Substitutions in a nanobody designed against a DUF1330 domain-containing protein

The starting design is a 126-residue nanobody (VHH), set against a helix and a strand of a DUF1330 domain-containing protein from Rhodobacterales. All structures and binding changes described here are computed, not measured in the lab.

Target sequence: MAVTVLALTTLHPGGDAALQTYLDVVGPLMESAGARLVSRHAVARVLAGDGPARYVSLVSYPSEAAVREVFESPAYLALSSVKAAAFSHYEVSLLDRMV

Starting nanobody: QVQLQESGGGLVMTGGSLRLSCAVSGRTSTLNVVAWFRQAPGKEREFVSGMRWSSGSSYSADSVKDRFTISRDKTKNTVYLQMNSLKPEDTAVYYCAAEQLPMDLSLIEANDFMYWGQGTQVTVSS

Structure prediction before any mutation:
């Protein structure tokens, strides 16, 4: 059963090289797992509250197991310093459907 | 960083043909999808045709699928749009776009793309 992953990200100023390193690793992992970008939006302005981040992305995976293939992989887990250099805000969550 | 430059637009009579080119430069090894969009005056930017960079598999909007063909030459890092049997409603600015993350070609929307060219005008006269 397909599942949705939410990514909330803000890029570090000057983090372009780290972002490219991150995408070089994560892009092929996502493709191999069958992930598909569903939508991407930049936050234009915050209407209430603190705001989530600069970018909001929804990514579809064919199963929860496919999500684990990416986020539990050794290649992904090795990216912690790269992520810290690329993103000033980085949150990724598996979403559930409401009843 | 990826940079895109369109060329090949111009004025053409109804029934005519044009071939658009999109030169892709920069970090092209990480591209997943390259696509053509168009924007007619007073309308929103709409999907025309897209291609998975690695496999060459493609998908085109229903309104153009029998008249337009997307192709690429990976050695030249160039994507093409062959437009045949042109109609006045094809008049628009045509944009090349690219994205590094995988997406479903049948569900492509403009907001999904991070990299855009400047556009090339295509005008089809009756």
């Amino acid at each position: 059963m397909a599942v949705t992953v939410l990514a909330l990200t803000t890029l570090h100023p000057g983090g372009d090289a780290a972002l490219q390193t991150y995408l070089d690793v994560v892009g092929p992992l996502m493709e191999s797992a069958g992930a598909r970008l569903v939508s991407r939006h930049a936050v234009a302005r915050v209407l209430a509250g603190d705001g989530p981040a600069r970018y909001v992305s929804l990514v579809s995976y064919p199963s929860e197991a496919a999500v684990r293939e990416v986020f539990e992989s050794p290649a992904y887990l090795a990216l912690s310093s790269v992520k810290a250099a690329a993103f000033s805000h980085y949150e990724v969550s598996l979403l559930d459907r409401m009843v | 960083q990826v940079q895109l430059q369109e060329s090949g637009g111009g004025l053409v009579m109804t029934g005519g043909s044009l071939r658009l080119s999109c030169a892709v430069s920069g970090r092209t090894s990480t591209l997943n999808v390259v696509a053509w969009f168009r924007q007619a005056p007073g309308k929103e930017r709409e999907f025309v045709s897209g291609m998975r960079w690695s496999s060459g598999s493609s998908y085109s909007a229903d309104s153009v699928k029998d008249r337009f063909t997307i192709s690429r030459d990976k050695t030249k890092n160039t994507v093409y749009l062959q437009m045949n049997s042109l109609k006045p409603e094809d008049t628009a600015v045509y944009y090349c776009a690219a994205e590094q993350l995988p997406m479903d070609l049948s569900l492509i929307e403009a907001n999904d793309f991070m990299y855009w060219g400047q556009g090339t005008q295509v005008t089809v006269s009756s």

Numbering is sequential along each chain, not an antibody scheme. In CDR1, Arg27, Thr30 and Asn32 meet the target helix at Gln20, Asp24 and Glu31. In CDR3, Leu101 and Pro102 rest on target Met30, the Pro102 backbone pairs with that of target Leu37, and Glu99 forms a salt bridge with target Arg40. Each trial makes one substitution in the running best, initially this design, and is compared with it.

Trial 1 introduces D112Q in CDR3, and predicted affinity rises sharply. Asp112 offers only a backbone hydrogen bond to target Arg40. Gln112 keeps it, adds hydrogen bonds to the backbone of target Leu37 and Val38, and packs against Val38. A longer side chain with an amide that can donate hydrogen bonds probably suits this exposed strand edge. Nearby, binder Leu101 replaces Met103 in touching target Leu37. The substitution is carried forward.

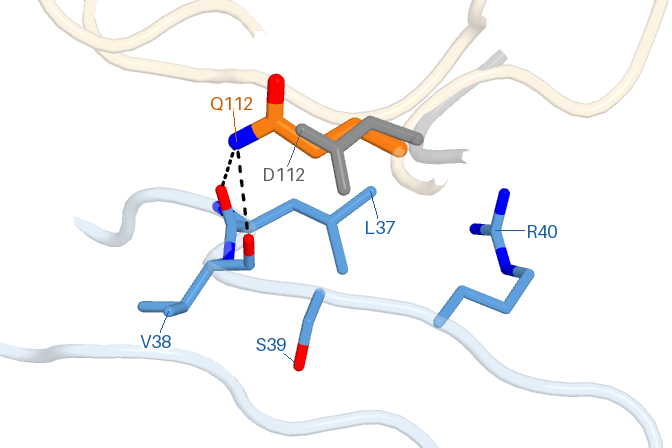
D112Q beside target Leu37, Val38, Ser39 and Arg40, with the old side chain gray, the new one orange and target residues blue. In every panel, a dashed line is a polar contact in that particular model; only those that persist from model to model count as bonds in the text.

In trial 2, P102F in CDR3 is predicted to be strongly deleterious. Pro102 lies against target Met30 and Glu31 while its backbone bonds to Leu37. The phenylalanine variant has no reliable pose, so its contacts are unknown. The aromatic ring may be too bulky here, and the loop may also miss the rigidity of proline.

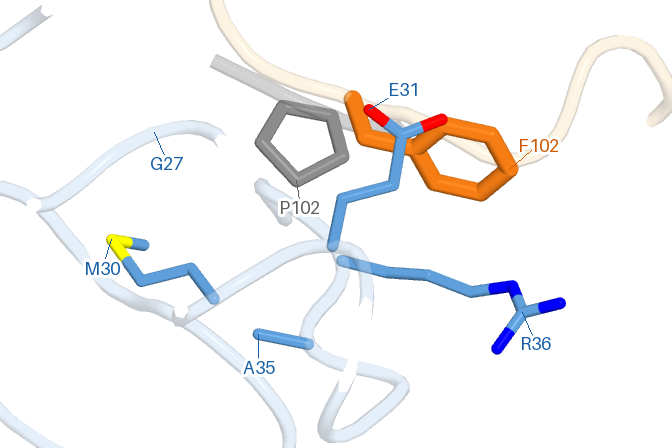
P102F with target Gly27, Met30, Glu31, Ala35 and Arg36.

Trial 3 tests N111D in CDR3, which is predicted to be neutral. Asp111 gives up the contact that Asn111 makes with target Ser39 but preserves the main-chain hydrogen bond with target Arg40. That bond needs no particular side chain, which may explain the tolerance. The running best keeps Asn111.

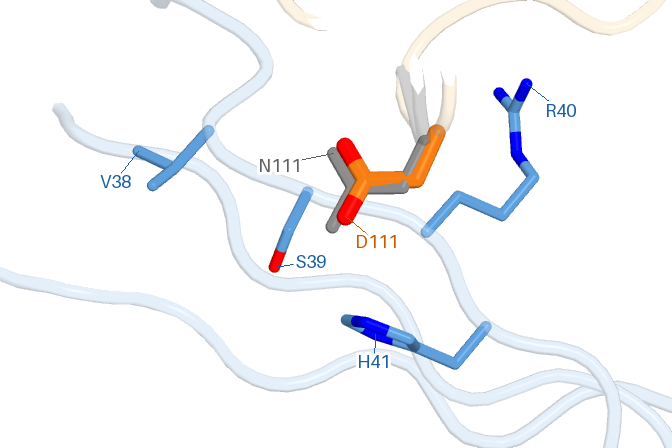
N111D near target Val38, Ser39, Arg40 and His41.

With M103I in CDR3, trial 4 is predicted to bind more tightly. Both side chains only graze target Arg36 and Leu37, so direct contact does not explain the gain. Elsewhere, binder Leu101 gains packing on target Leu23 and Pro102 on target Arg36, while Thr30 loses a hydrogen bond to target Gln20. The branched, less flexible isoleucine may help settle the loop. Ile103 joins Gln112 in the running best.

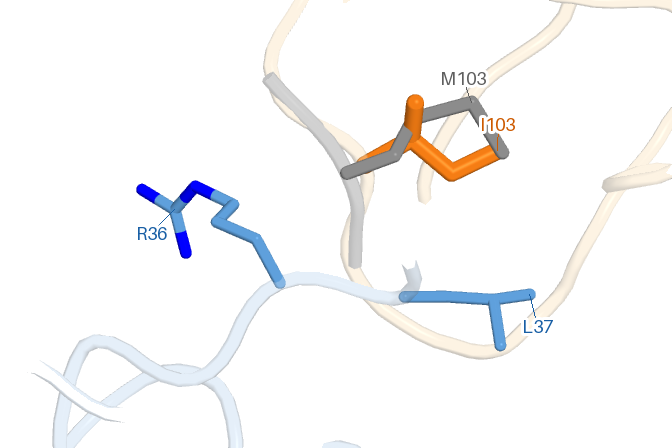
M103I next to target Arg36 and Leu37.

Trial 5 makes the reversion Q112D, and predicted affinity falls steeply. The side-chain hydrogen bonds to the backbone of target Leu37 and Val38 disappear, along with the packing on Val38. Binder Asn111 also loses its hold on target Ser39 and Arg40, and Glu99 its contact with target Leu37. This mirrors trial 1 and suggests that Gln112 anchors the surrounding loop to the strand.

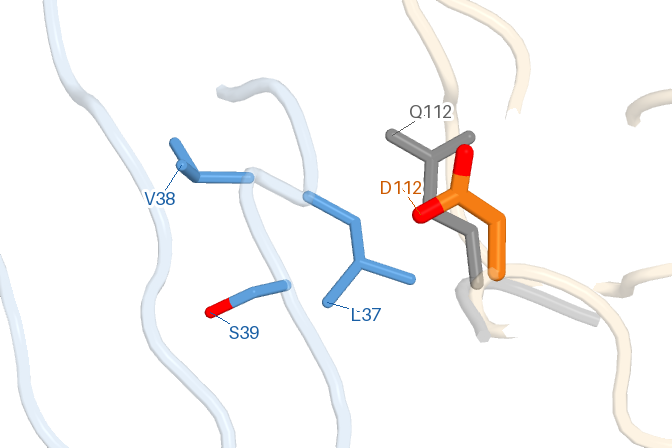
Q112D alongside target Leu37, Val38 and Ser39.

In trial 6, I103R is expected to hurt binding badly. Ile103 is only marginally in touch with target Arg36 and Leu37, and the arginine variant cannot be placed with confidence. A long, positive side chain might be repelled by target Arg36 or disturb the loop. A position with little contact can evidently still be selective in the predictions.

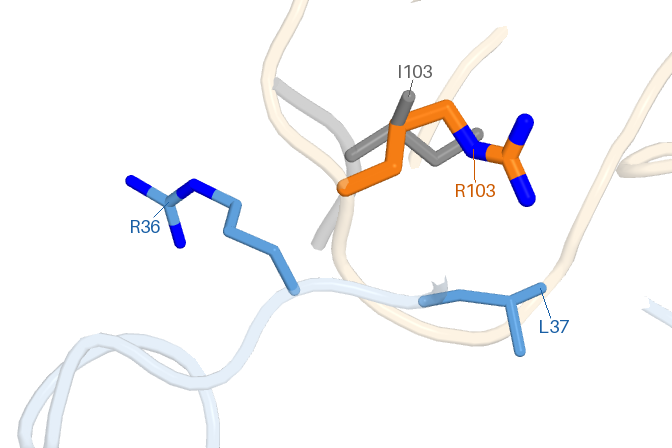
I103R with target Arg36 and Leu37.

The CDR3 substitution D104Y, in trial 7, is predicted to bind far more weakly. Asp104 rests against target Arg36, whereas the tyrosine variant yields no dependable complex. A small, acidic residue plausibly complements that arginine, although no salt bridge is modelled. Tyrosine removes the charge and adds bulk at once, so the two effects cannot be separated.

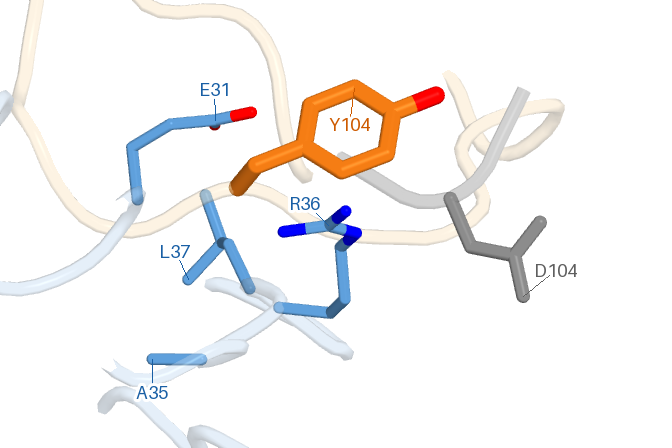
D104Y, with the variant laid onto the earlier design's pose, near target Glu31, Ala35, Arg36 and Leu37.

Trial 8 places L101P in CDR3, and predicted affinity drops heavily. Leu101 covers target Leu23 and Met30, a hydrophobic patch on the helix. With proline, the binding pose is uncertain. Its short ring probably cannot reach across this patch, and it would also constrain the backbone immediately before binder Pro102.

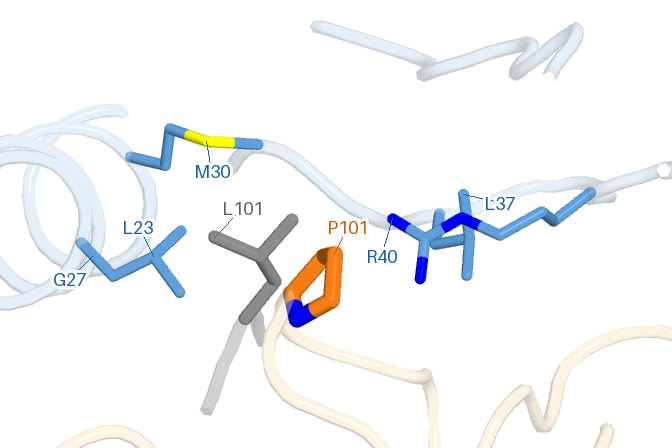
L101P among target Leu23, Gly27, Met30, Leu37 and Arg40.

In trial 9, R27N in CDR1 leaves predicted affinity about the same. Asn27 still touches target Gln20 but cannot form the salt bridge that Arg27 makes with target Asp24. Binder Leu101 also loses its contact with target Leu23, and Pro102 with target Arg36. The salt bridge seems dispensable, perhaps because water competes well for surface charges. Arg27 stays in the running best.

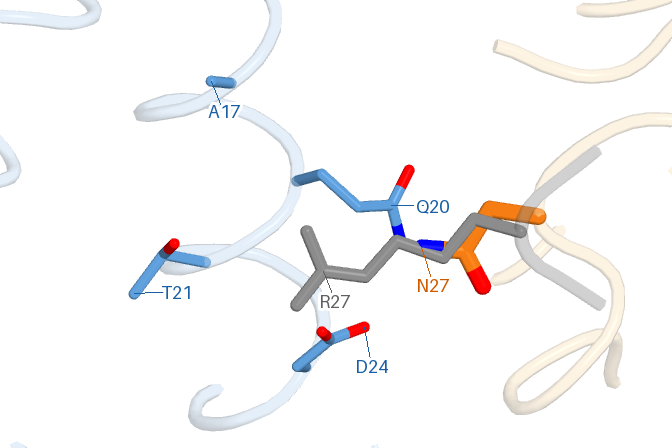
R27N facing target Ala17, Gln20, Thr21 and Asp24.

L101A, in trial 10, is predicted to be highly deleterious. Ala101 touches target Leu37 but leaves both Leu23 and Met30. Other binder contacts go too: Thr30 with target Asp24, Gln100 with target Gln20, and Pro102 with target Arg36. Since alanine and proline both fare poorly, the likely requirement is a hydrophobic side chain long enough to reach the helix.

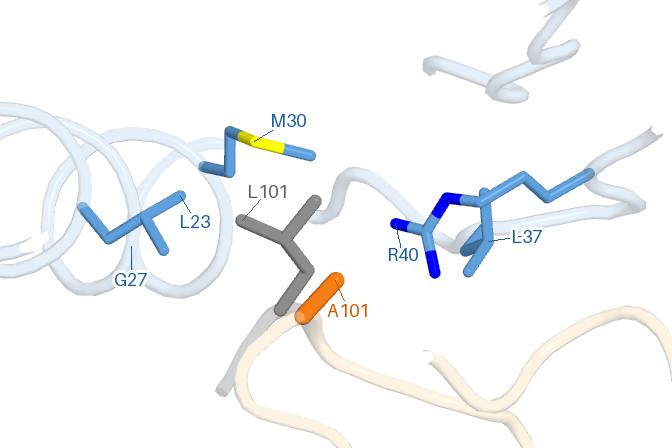
L101A with target Leu23, Gly27, Met30, Leu37 and Arg40.

Trial 11 introduces Q100Y in CDR3, and the variant is predicted to bind much more tightly. Gln100 hydrogen-bonds to target Gln20 and lies against target Leu23. Tyr100 does both and also packs on Gln20, probably because it combines a broad ring with a polar hydroxyl. Binder Gln1 gains hydrogen bonds to target Asp16 and Gln20, and Met114 reaches target Tyr55, although Pro102 loses contact with target Arg36. Tyr100 is carried forward with Ile103 and Gln112.

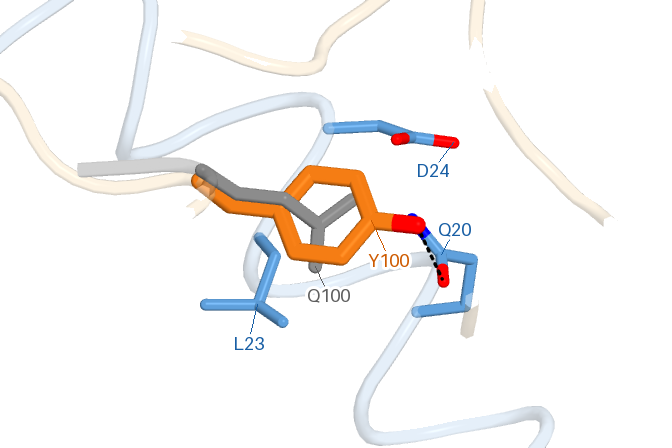
Q100Y against target Gln20, Leu23 and Asp24.

In trial 12, P102M lowers predicted affinity. Met102 retains the backbone bond with target Leu37 and the contact with Glu31, but trades Met30 for Ala35 and Arg36. Binder Leu101 slips off target Leu23, and binder Arg52 is no longer close to target Arg36. The new contacts apparently do not compensate for the compact fit and rigidity of proline.

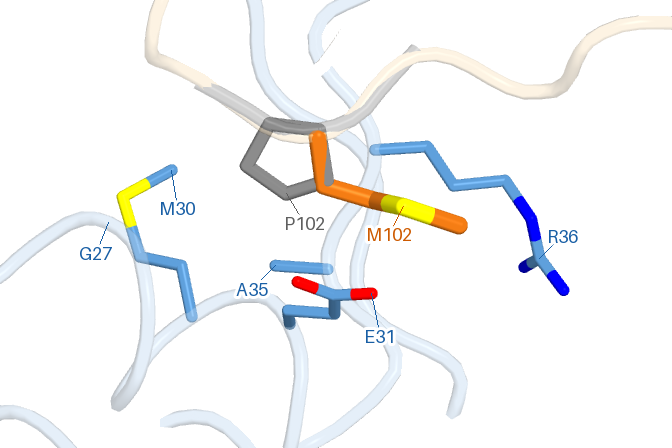
P102M near target Gly27, Met30, Glu31, Ala35 and Arg36.

Trial 13 tests F113K in CDR3, which is expected to hurt considerably. Phe113 only brushes target Arg40, and no trustworthy pose emerges for the lysine variant, so the contacts leave the loss unexplained. The ring may support the fold of CDR3, or the added positive charge may be unwelcome near target Arg40.

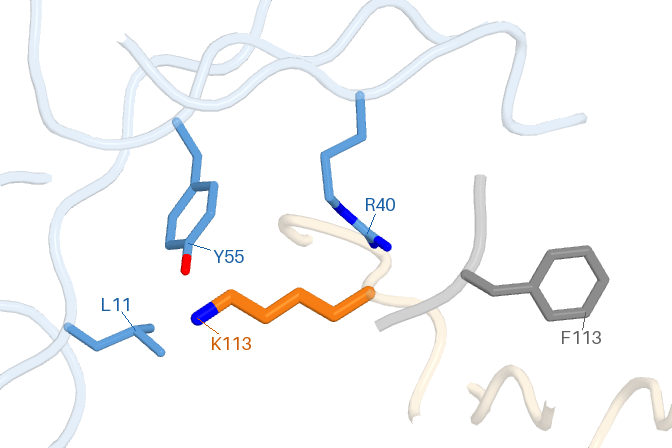
F113K, with the variant laid onto the earlier design's pose, beside target Leu11, Arg40 and Tyr55.

With P102G in trial 14, predicted affinity falls a long way. Gly102 keeps the backbone bond with target Leu37 but has no side chain to lay on Met30 and Glu31. Binder Gln1 and Thr30 lose hydrogen bonds to target Asp16 and Asp24, respectively, and Tyr100 stops packing on target Gln20. Larger and smaller replacements are thus both disfavored, suggesting that proline supplies the size and the backbone restraint this site needs.

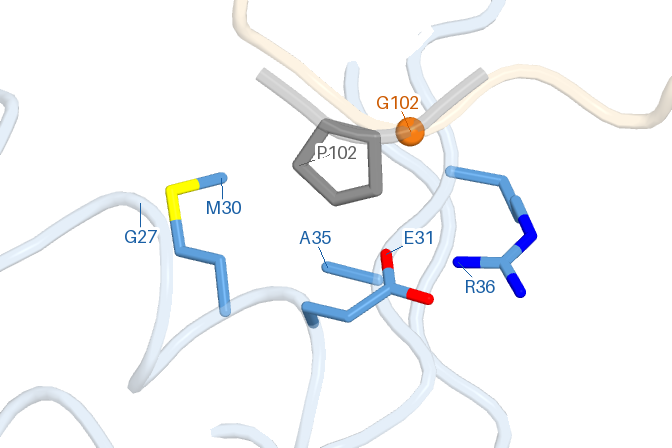
P102G with target Gly27, Met30, Glu31, Ala35 and Arg36.

In trial 15, N32D in CDR1 is predicted to make little difference. The hydrogen bond from Asn32 to target Glu31 gives way to two negative charges in close proximity. This would ordinarily be unfavorable, but solvent may screen the pair. The running best retains Asn32.

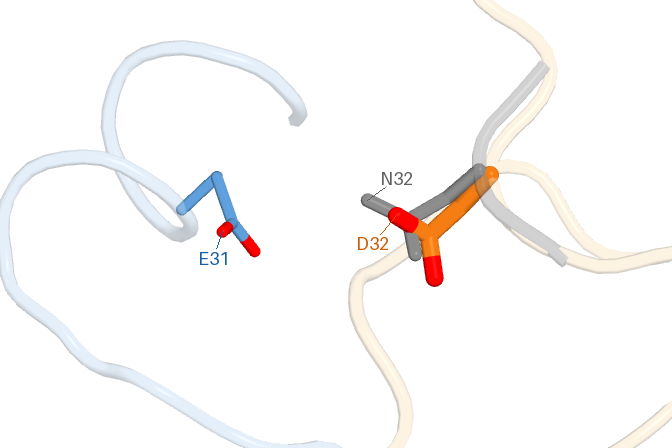
N32D opposite target Glu31.

Trial 16 makes R52G in CDR2, and the predicted effect is neutral. Arg52 sits near the similarly charged target Arg36, while Gly52 makes no consistent contact with the target. Removing the apparent repulsion brings no clear benefit, which suggests that it costs little. The substitution is not carried forward.

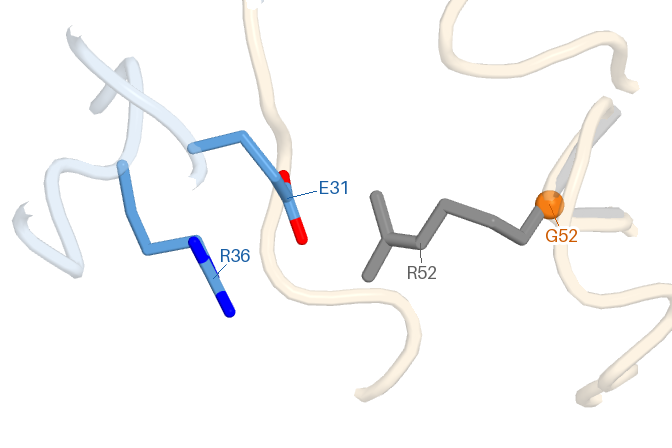
R52G near target Glu31 and Arg36.

In trial 17, Y100I is predicted to bind much more weakly. Ile100 still meets target Leu23 but loses both the hydrogen bond and the packing that Tyr100 makes with target Gln20. Binder Gln1 loses its hydrogen bonds to target Asp16 and Gln20, and Asn111 its contact with target Ser39. Hydrophobicity alone appears insufficient: glutamine provides the polar bond, isoleucine a nonpolar surface, and tyrosine both.

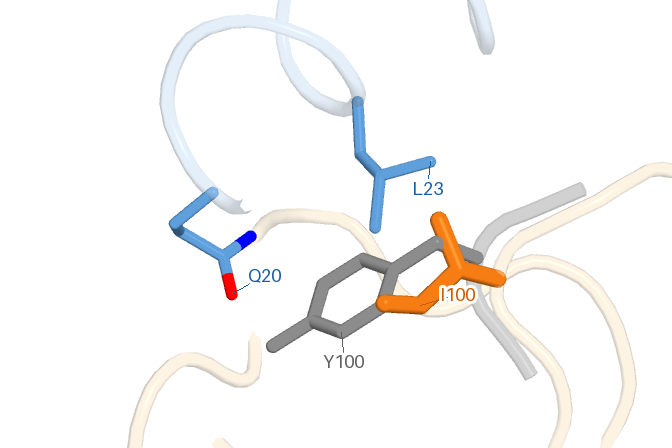
Y100I against target Gln20 and Leu23.

The best design overall is that of trial 11, carrying Q100Y, M103I and D112Q, all in CDR3. It has a confidently modelled interface and is predicted to bind much more tightly than the starting design.

Final nanobody: QVQLQESGGGLVMTGGSLRLSCAVSGRTSTLNVVAWFRQAPGKEREFVSGMRWSSGSSYSADSVKDRFTISRDKTKNTVYLQMNSLKPEDTAVYYCAAEYLPIDLSLIEANQFMYWGQGTQVTVSS

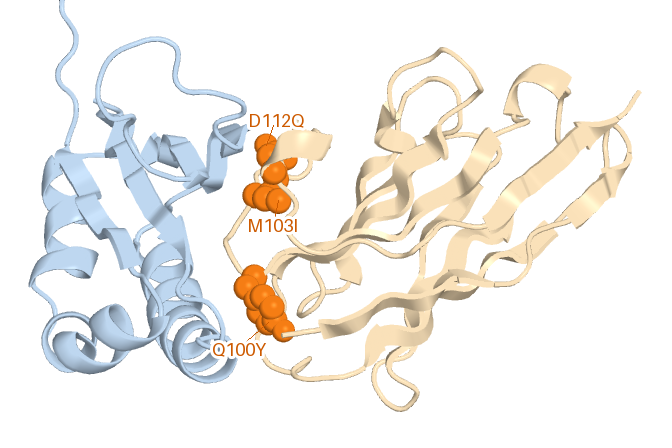
The whole final complex, with the target pale blue, the binder pale orange and the side chains that differ from the start as orange spheres.

For this target, the predictions favor a CDR3 that engages the helix and the strand edge together. On the helix, they favor an aromatic side chain that can hydrogen-bond at binder position 100, for target Gln20 and Leu23, and a leucine-sized hydrophobic one at 101, for target Leu23 and Met30. Proline is preferred at 102, where it rests on the helix and pairs with the backbone of target Leu37. On the strand, glutamine at 112 supplies hydrogen bonds to the backbone of target Leu37 and Val38. Ile103, Asp104 and Phe113 are also worth keeping, despite their modest contacts.

The predictions disfavor shortening binder residue 101, replacing Pro102, aspartate at 112, isoleucine at 100, tyrosine at 104, and positive charge at 103 or 113, both of which lie near target arginines. The charge changes tried at binder positions 27, 32, 52 and 111 have little effect, so predicted affinity seems to depend more on the fit and hydrogen bonding of the CDR3 core than on the charges around it.